Reshaping a minibinder against an ATP synthase delta/epsilon domain

A lysine sits at the heart of this site, on a strand among valines and aromatic rings, offering both a greasy stem and polar backbone groups. It belongs to the target, an ATP synthase F1 complex delta/epsilon subunit N-terminal domain-containing protein from Candidatus Levybacteria.

Target sequence: MNPDLNNQPLILLKIQTKEGVTFDDKVKAFTSFNEKGIFDVLPQHENFISVIKDKIIIHKASGEDQEIKIDNGVLKVYENEAHVFLGLTEPGKF

Starting minibinder, 64 residues: MSDEERLVAWLRQRPLGAFGELPEEVVATLARIFGIDEDTARRIVREVAAEADEPFAPEPPARR

The two are predicted to dock like this:
Amino acid sequence: MNPDLNNQPLILLKIQTKEGVTFDDKVKAFTSFNEKGIFDVLPQHENFISVIKDKIIIHKASGEDQEIKIDNGVLKVYENEAHVFLGLTEPGKF
Amino acid sequence: MSDEERLVAWLRQRPLGAFGELPEEVVATLARIFGIDEDTARRIVREVAAEADEPFAPEPPARR
């Protein structure tokens, strides 16, 4: 029952920039970084909001990982949905 | 769409009411990402958080 991959919980991850949505899918988990260090977000994670930086490591439902390098962003997790808005690397201000 | 309107739209995708006051580092980062000053970003965050407590058609307890 519990070892069945079909029963693994998922969390929605939606990543946006000013140019539009760059990722929008349910995933097993994802990992990112903030001022306190590395952290993981799993399904049913408590609600929170945090700055993120460096990269996002997406642990796909397939078992494969996808890595997205970022400058900075804000992540909000609410009721099993994770929404990210990423900053752009602009020469002027960042 | 203006940078302020873009921040409002993103915040509204999921209500912020359950978060309370946001840490200053989050506000500063939002201001930087969206290209607005910090006082404006702070005001917008507070306004959207207050909307989350507004009784729009209230979502009932989860029904499954």

That lysine is K76. The binder's first helix lays W10 across target V74, K76 and H83 through F85. The following loop reaches target Y78 and I49, and the second helix covers target V51, V74 and F85. All structures here are computed, and each change in binding is a model's judgment of the interface, not a measurement. Every candidate makes replacements in the running best, initially the starting binder.

1. With D3Y+W10F+E25N, computed binding goes down sharply, and the binder cannot be placed reliably. In the first helix, D3Y removes a salt bridge to target K18, and W10F shrinks the central ring. E25N removes a charge close to target E35, but any relief is presumably outweighed.

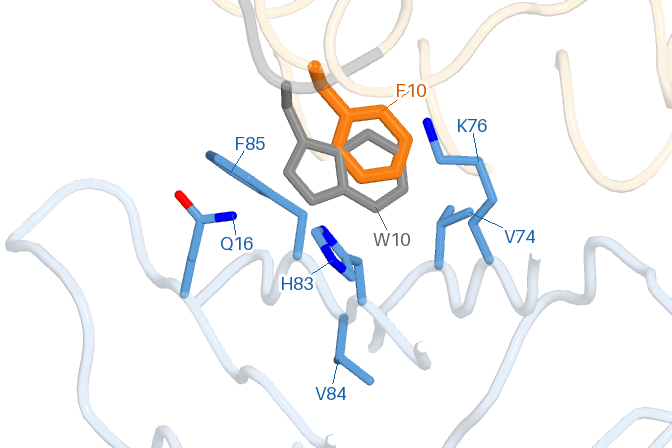
W10F, with the old side chain gray, the new one orange, and target residues including V74, K76, H83 and F85 blue. The close-ups each come from a single predicted structure, whose polar contacts are dashed; only those that persist from model to model count as bonds in the text.

2. Q13N leaves computed binding about level and is not kept. The binder's loop glutamine hydrogen-bonds to target Q16 and H83. The shorter asparagine still touches H83 but bonds to target K76 instead, apparently an even trade.

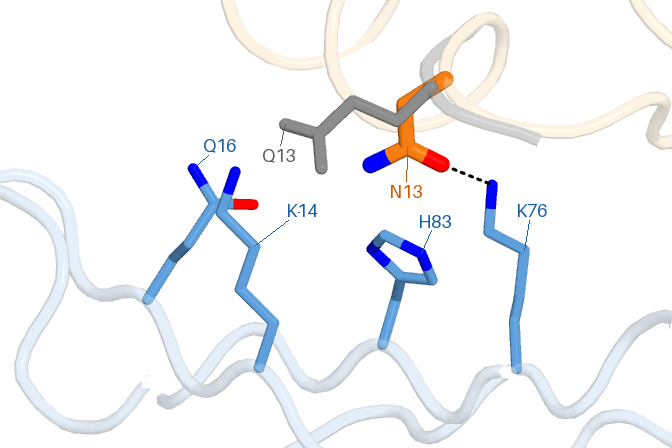
Q13N beside target K14, Q16, K76 and H83.

3. L11E+E25Q+L30H+F34A sends computed binding far down, leaving no dependable arrangement. In the running best, second-helix residues L30 and F34 rest against target V74 and F85. A polar histidine and a tiny alanine probably cover that hydrophobic patch poorly, though the other replacements may share the blame.

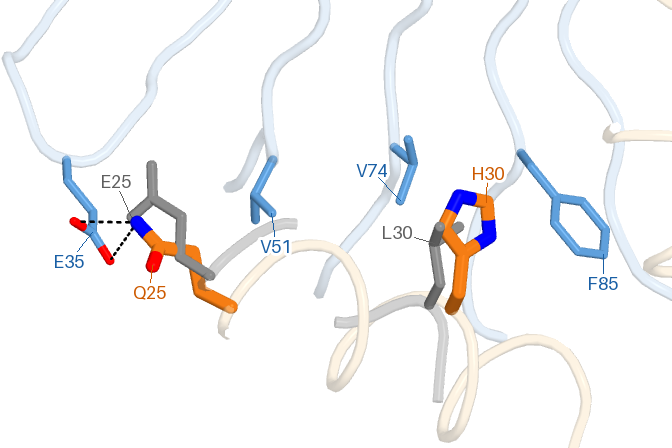
E25Q+L30H with target E35, V51, V74 and F85.

4. For R14N+A18W+V26K+L30M, computed binding goes down. The binder shifts, and loop position 14 loses its salt bridge to target E81. Binder W18 meets target I49 and K76 where alanine met Y78, while binder K26 meets target V51 where valine met I49 and S50. Binder M30 stays on target V74, but F19 leaves target N47 and Y78, suggesting that the bulkier residues unsettle the loop.

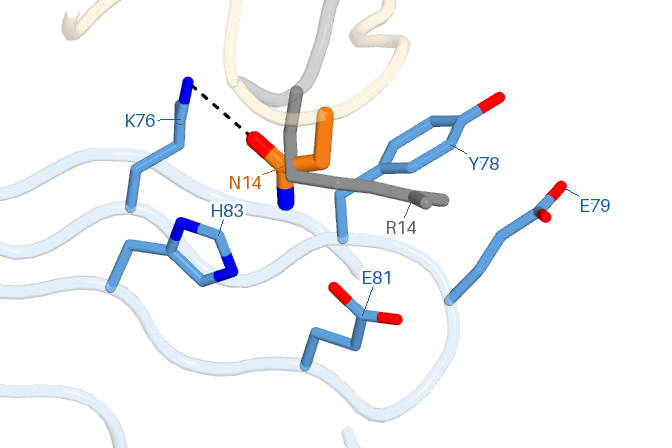
R14N near target K76, Y78, E81 and H83.

5. L11E+L22M+L30I takes computed binding steeply down, and the binder's placement becomes uncertain. The original leucines supply a backbone hydrogen bond to target K76 and contacts with target I49 and V74, respectively. A charge at position 11 is the largest chemical change and a plausible culprit, but the altered hydrophobic shapes could matter too.

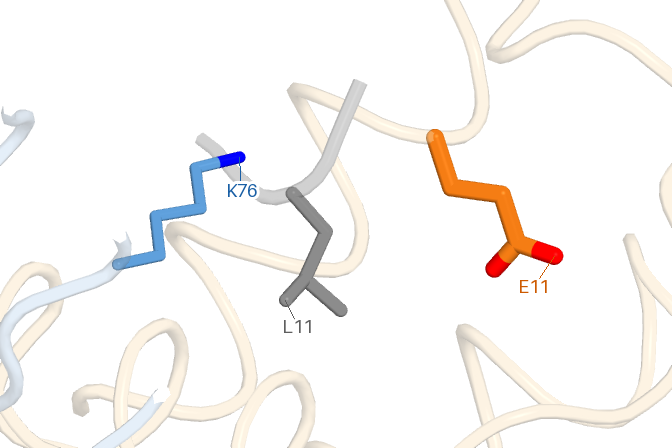
L11E near target K76, with the variant laid onto the earlier design's pose.

6. With F19Y+L22I, computed binding goes up, and this candidate becomes the running best. The binder's loop ring still lies against target N47, F48, I49 and K76, but exchanges Y78 for V77 and hydrogen-bonds to the V77 backbone. Binder I22 keeps target I49, and binder V26 gains target V74. Tyrosine's hydroxyl is an attractive explanation, adding a polar anchor without sacrificing the ring, although it is not tested alone.

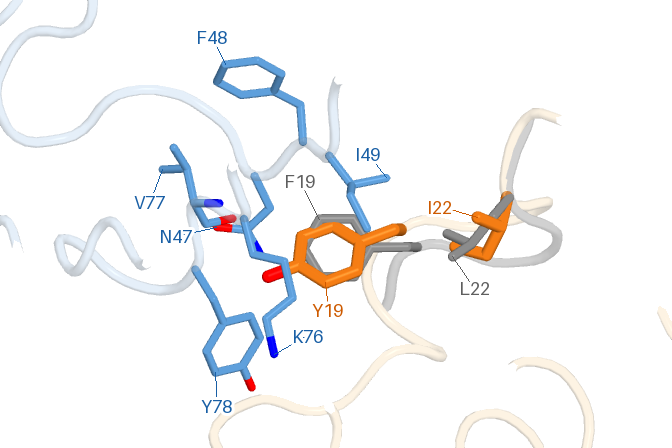
F19Y+L22I with target N47, F48, I49, K76, V77 and Y78.

7. L11W+I33T brings computed binding down. Binder W11 gains side-chain contact with target I49 and K76, but loop residues P15 and A18 leave target Y78. In the second helix, I33 spans target G73, F85, L86 and G87, whereas the smaller, polar threonine reaches only G87. The losses seem to outweigh the gains.

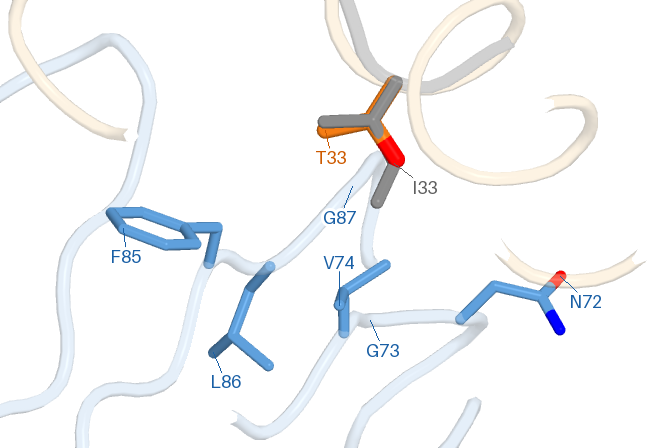
I33T beside target G73, F85, L86 and G87.

8. After R6I+L16F+Y19H+E25R, computed binding is much the same, so the running best stands. The binder shifts, with I6 touching target F85, F16 lying against target I49 and K76, and R25 turning a like-charge pairing with target E35 into a salt bridge. Binder H19, however, holds none of the tyrosine's contacts, which may cancel those gains.

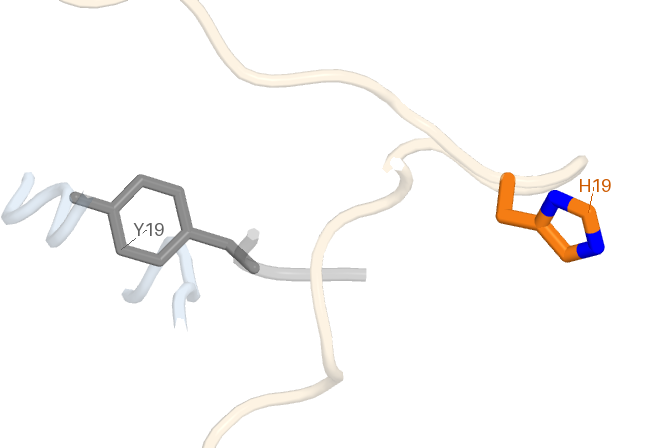
Y19H, with the old binder laid onto the new pose and no target residue close enough to draw.

9. R6L+P15L+E59A makes no real difference to computed binding and is set aside. In the first helix, L6 settles against target K18 and F85, which arginine only grazes. In the loop, L15 merely brushes target Y78, loosening proline's contact and perhaps offsetting the gain. Binder position 59 has no lasting target contact either way.

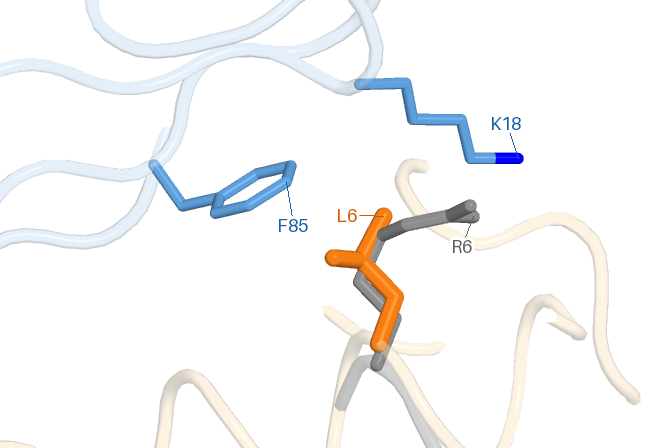
R6L beside target K18 and F85.

10. With R14K, computed binding holds steady, and the replacement is not adopted. The binder's new lysine preserves the salt bridge to target E81 and the contacts with target Y78 and H83. Either long, positive side chain appears to serve equally in this loop.

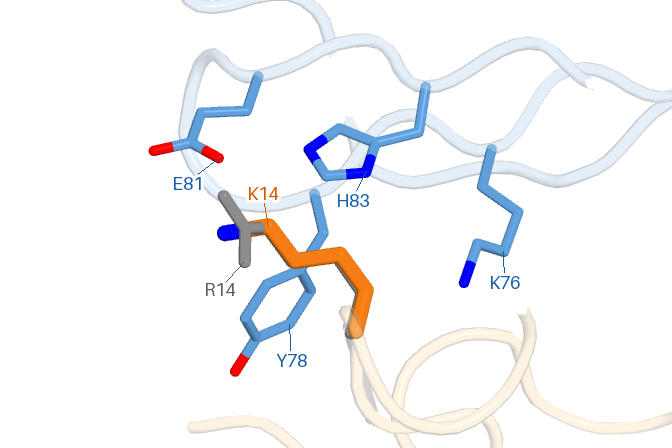
R14K with target K76, Y78, E81 and H83.

11. D3L+Q13E+L30P+F34I drives computed binding far down, and no trustworthy complex emerges. Proline lacks the backbone hydrogen a helix needs, so it may distort the second helix over target V74. The candidate also removes the acid paired with target K18, adds a charge beside target H83 and takes a ring away from target F85, so the cause cannot be isolated.

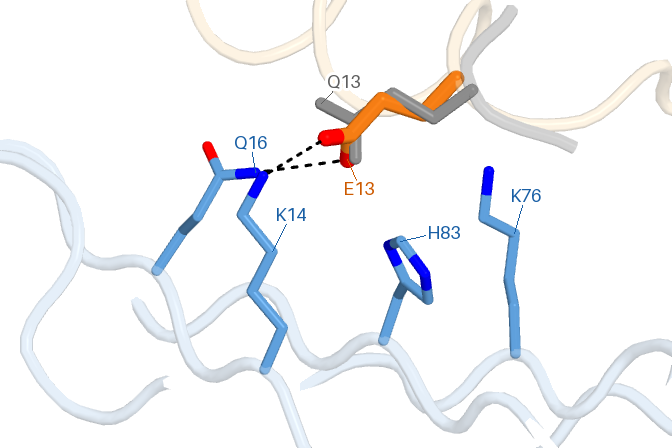
Q13E among target K14, Q16, K76 and H83.

12. R6L+R14G+P15L+V27I moves computed binding up, and all four are carried forward. Binder L6 meets target K18 and F85, L15 rests on target Y78, and I27 stays off the interface. G14 gives up the salt bridge to target E81. Binder Q13 gains a hydrogen bond to target K14 and a backbone one to target K76, as binder L11 loses its own. Since R6L and P15L bring no gain in candidate 9, glycine's flexibility may be helping the loop resettle, though V27I could contribute.

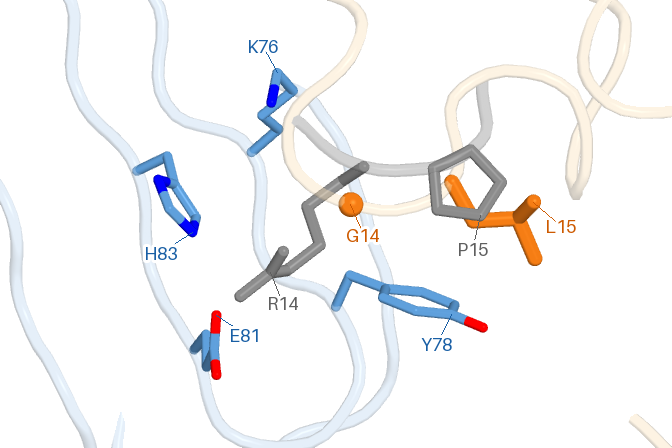
R14G+P15L near target K76, Y78, E81 and H83.

13. Under L6M+Q13E+Y19F+L30Q, computed binding goes down a long way. The contacts explain little: binder M6 keeps leucine's partners, E13 forms a salt bridge with target K14, and F19 is well surrounded. One suspect is binder Q30, which sets a polar amide against target V74, while binder V26 loses touch with that valine.

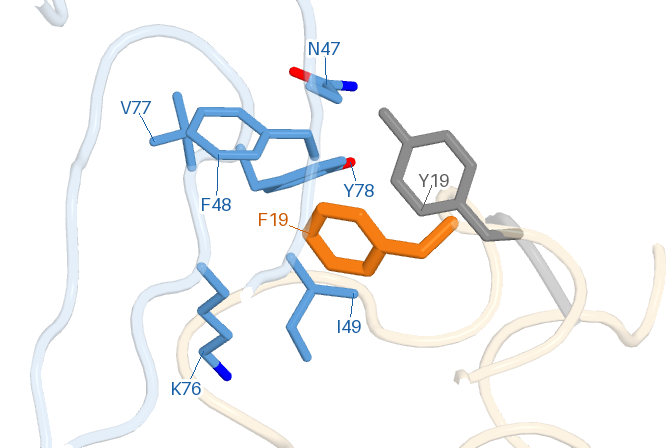
Y19F with target N47, F48, I49, K76, V77 and Y78.

14. V45T+E54P+E59A pushes computed binding up and gives a new running best. Position 45 lies in the binder's third helix and the others in its tail. None touches the target consistently before or after, so contacts do not explain the gain. A stiffer, less acidic tail is one possibility.

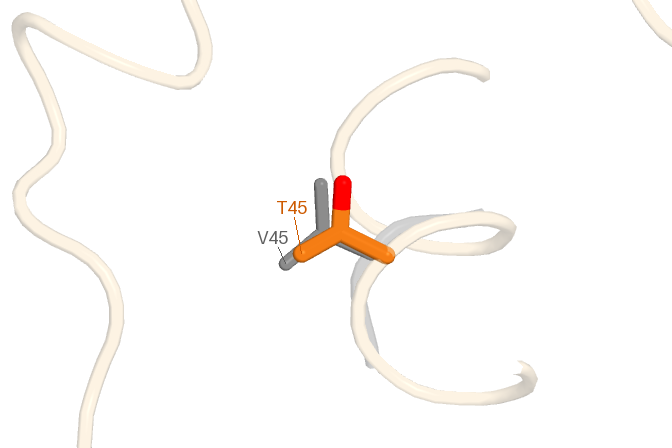
V45T, with no target residue close enough to draw.

15. With L11Y+Q13N+L15M+T29Y, computed binding goes down heavily, and the model cannot settle on a placement. The compact T29 in the second helix fits against target V51, N72 and V74, where tyrosine may be too large. Shortening binder Q13 could also disturb its bonds to target K14 and H83, although that replacement alone is neutral in candidate 2.

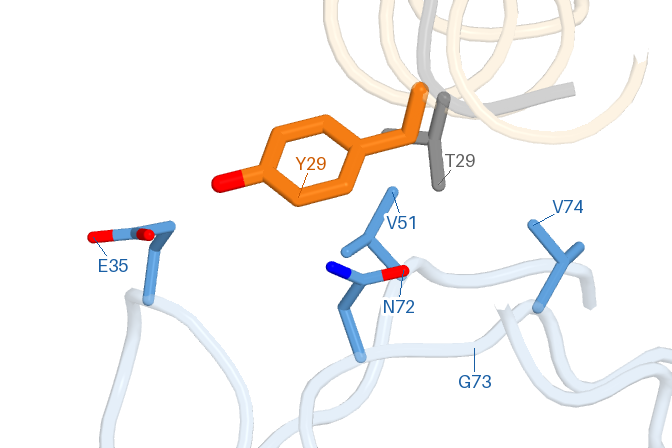
T29Y near target E35, V51, N72, G73 and V74.

16. P60E sends computed binding up and is kept. Neither residue at this tail position holds on to the target, but binder P61 now leans on target F48, and binder A62 makes a backbone hydrogen bond to target H45. The effect looks indirect: removing proline's constraint may let its neighbors reach the edge of the site.

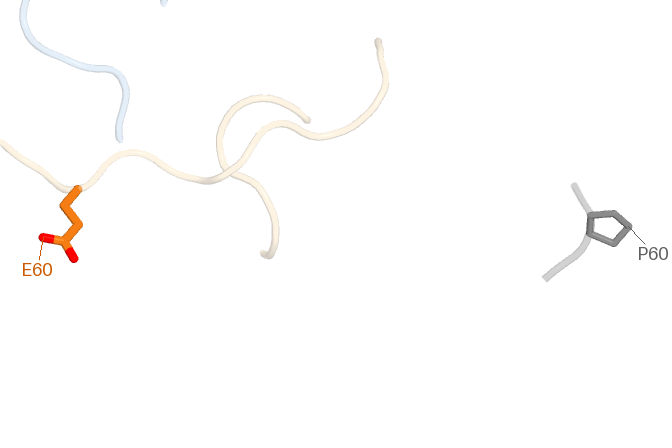
P60E, with the old binder laid onto the new pose and no target residue near enough to show.

17. For E24R+P55A, computed binding goes down. Neither position, in the second helix and tail respectively, engages the target directly, yet the tail's contacts with target F48 and H45 disappear. Binder P55 may help steer the tail, though the charge reversal cannot be excluded.

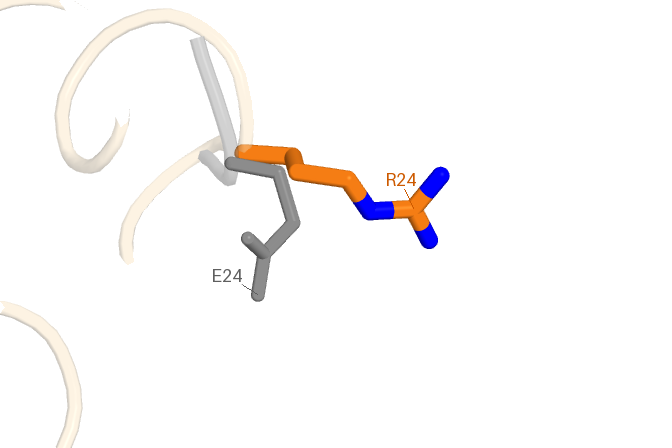
E24R, with no target residue within drawing range.

18. Q13M+P23F+L30F+I36Y pulls computed binding sharply down. Methionine cannot reproduce the loop glutamine's side-chain hydrogen bonds to target K14 and H83. The larger binder F30 touches target F85 as well as V74, while F23 and Y36 find no stable partner. The binder shifts, and its W10 loses target V74 and the backbone bond to target K76, possibly through crowding.

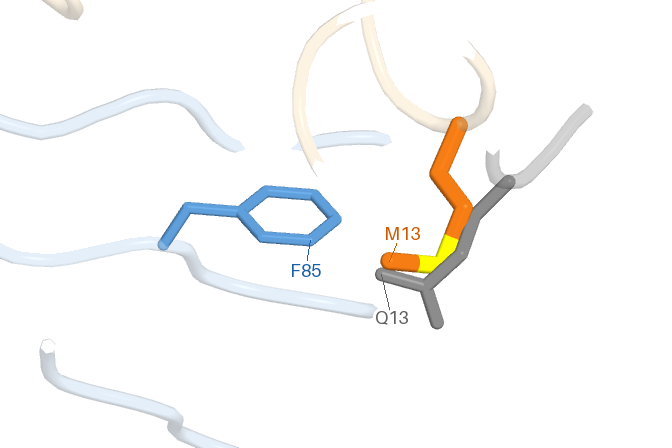
Q13M beside target F85, with the old binder laid onto the new pose.

The overall best is candidate 16, whose computed binding is far above the start and whose interface is confidently predicted. It carries R6L+R14G+P15L+F19Y+L22I+V27I+V45T+E54P+E59A+P60E.

Final sequence: MSDEELLVAWLRQGLLGAYGEIPEEVIATLARIFGIDEDTARRITREVAAEADPPFAPAEPARR

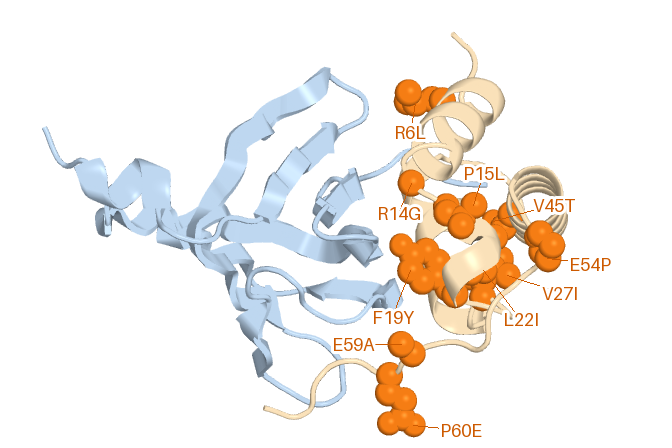
The final complex, with the target pale blue, the binder pale orange and side chains that differ from the start as orange spheres.

The predictions favor a binder that covers the target's strands with closely fitted hydrophobic side chains. Binder W10 spans target V74, K76 and F85, and binder Y19 lies by target F48 and I49 while bonding to the V77 backbone. Around them, binder L6, I22, V26, L30, I33 and F34 supply nonpolar surface, with a compact T29 against target V51 and V74.

At the rim, the favored design pairs an acid at binder position 3 with target K18 and an amide at position 13 with target K14 and H83. The salt bridge from binder position 14 appears dispensable. Glutamate is preferred over proline at position 60, with the tail reaching target H45 and F48.

The predictions disfavor candidates that shrink binder W10, I33 or F34, enlarge T29, or replace L11 or L30. Computed binding goes down in every candidate that alters L30, though always alongside other replacements, so these warnings apply most firmly to disturbing several parts of the hydrophobic face at once.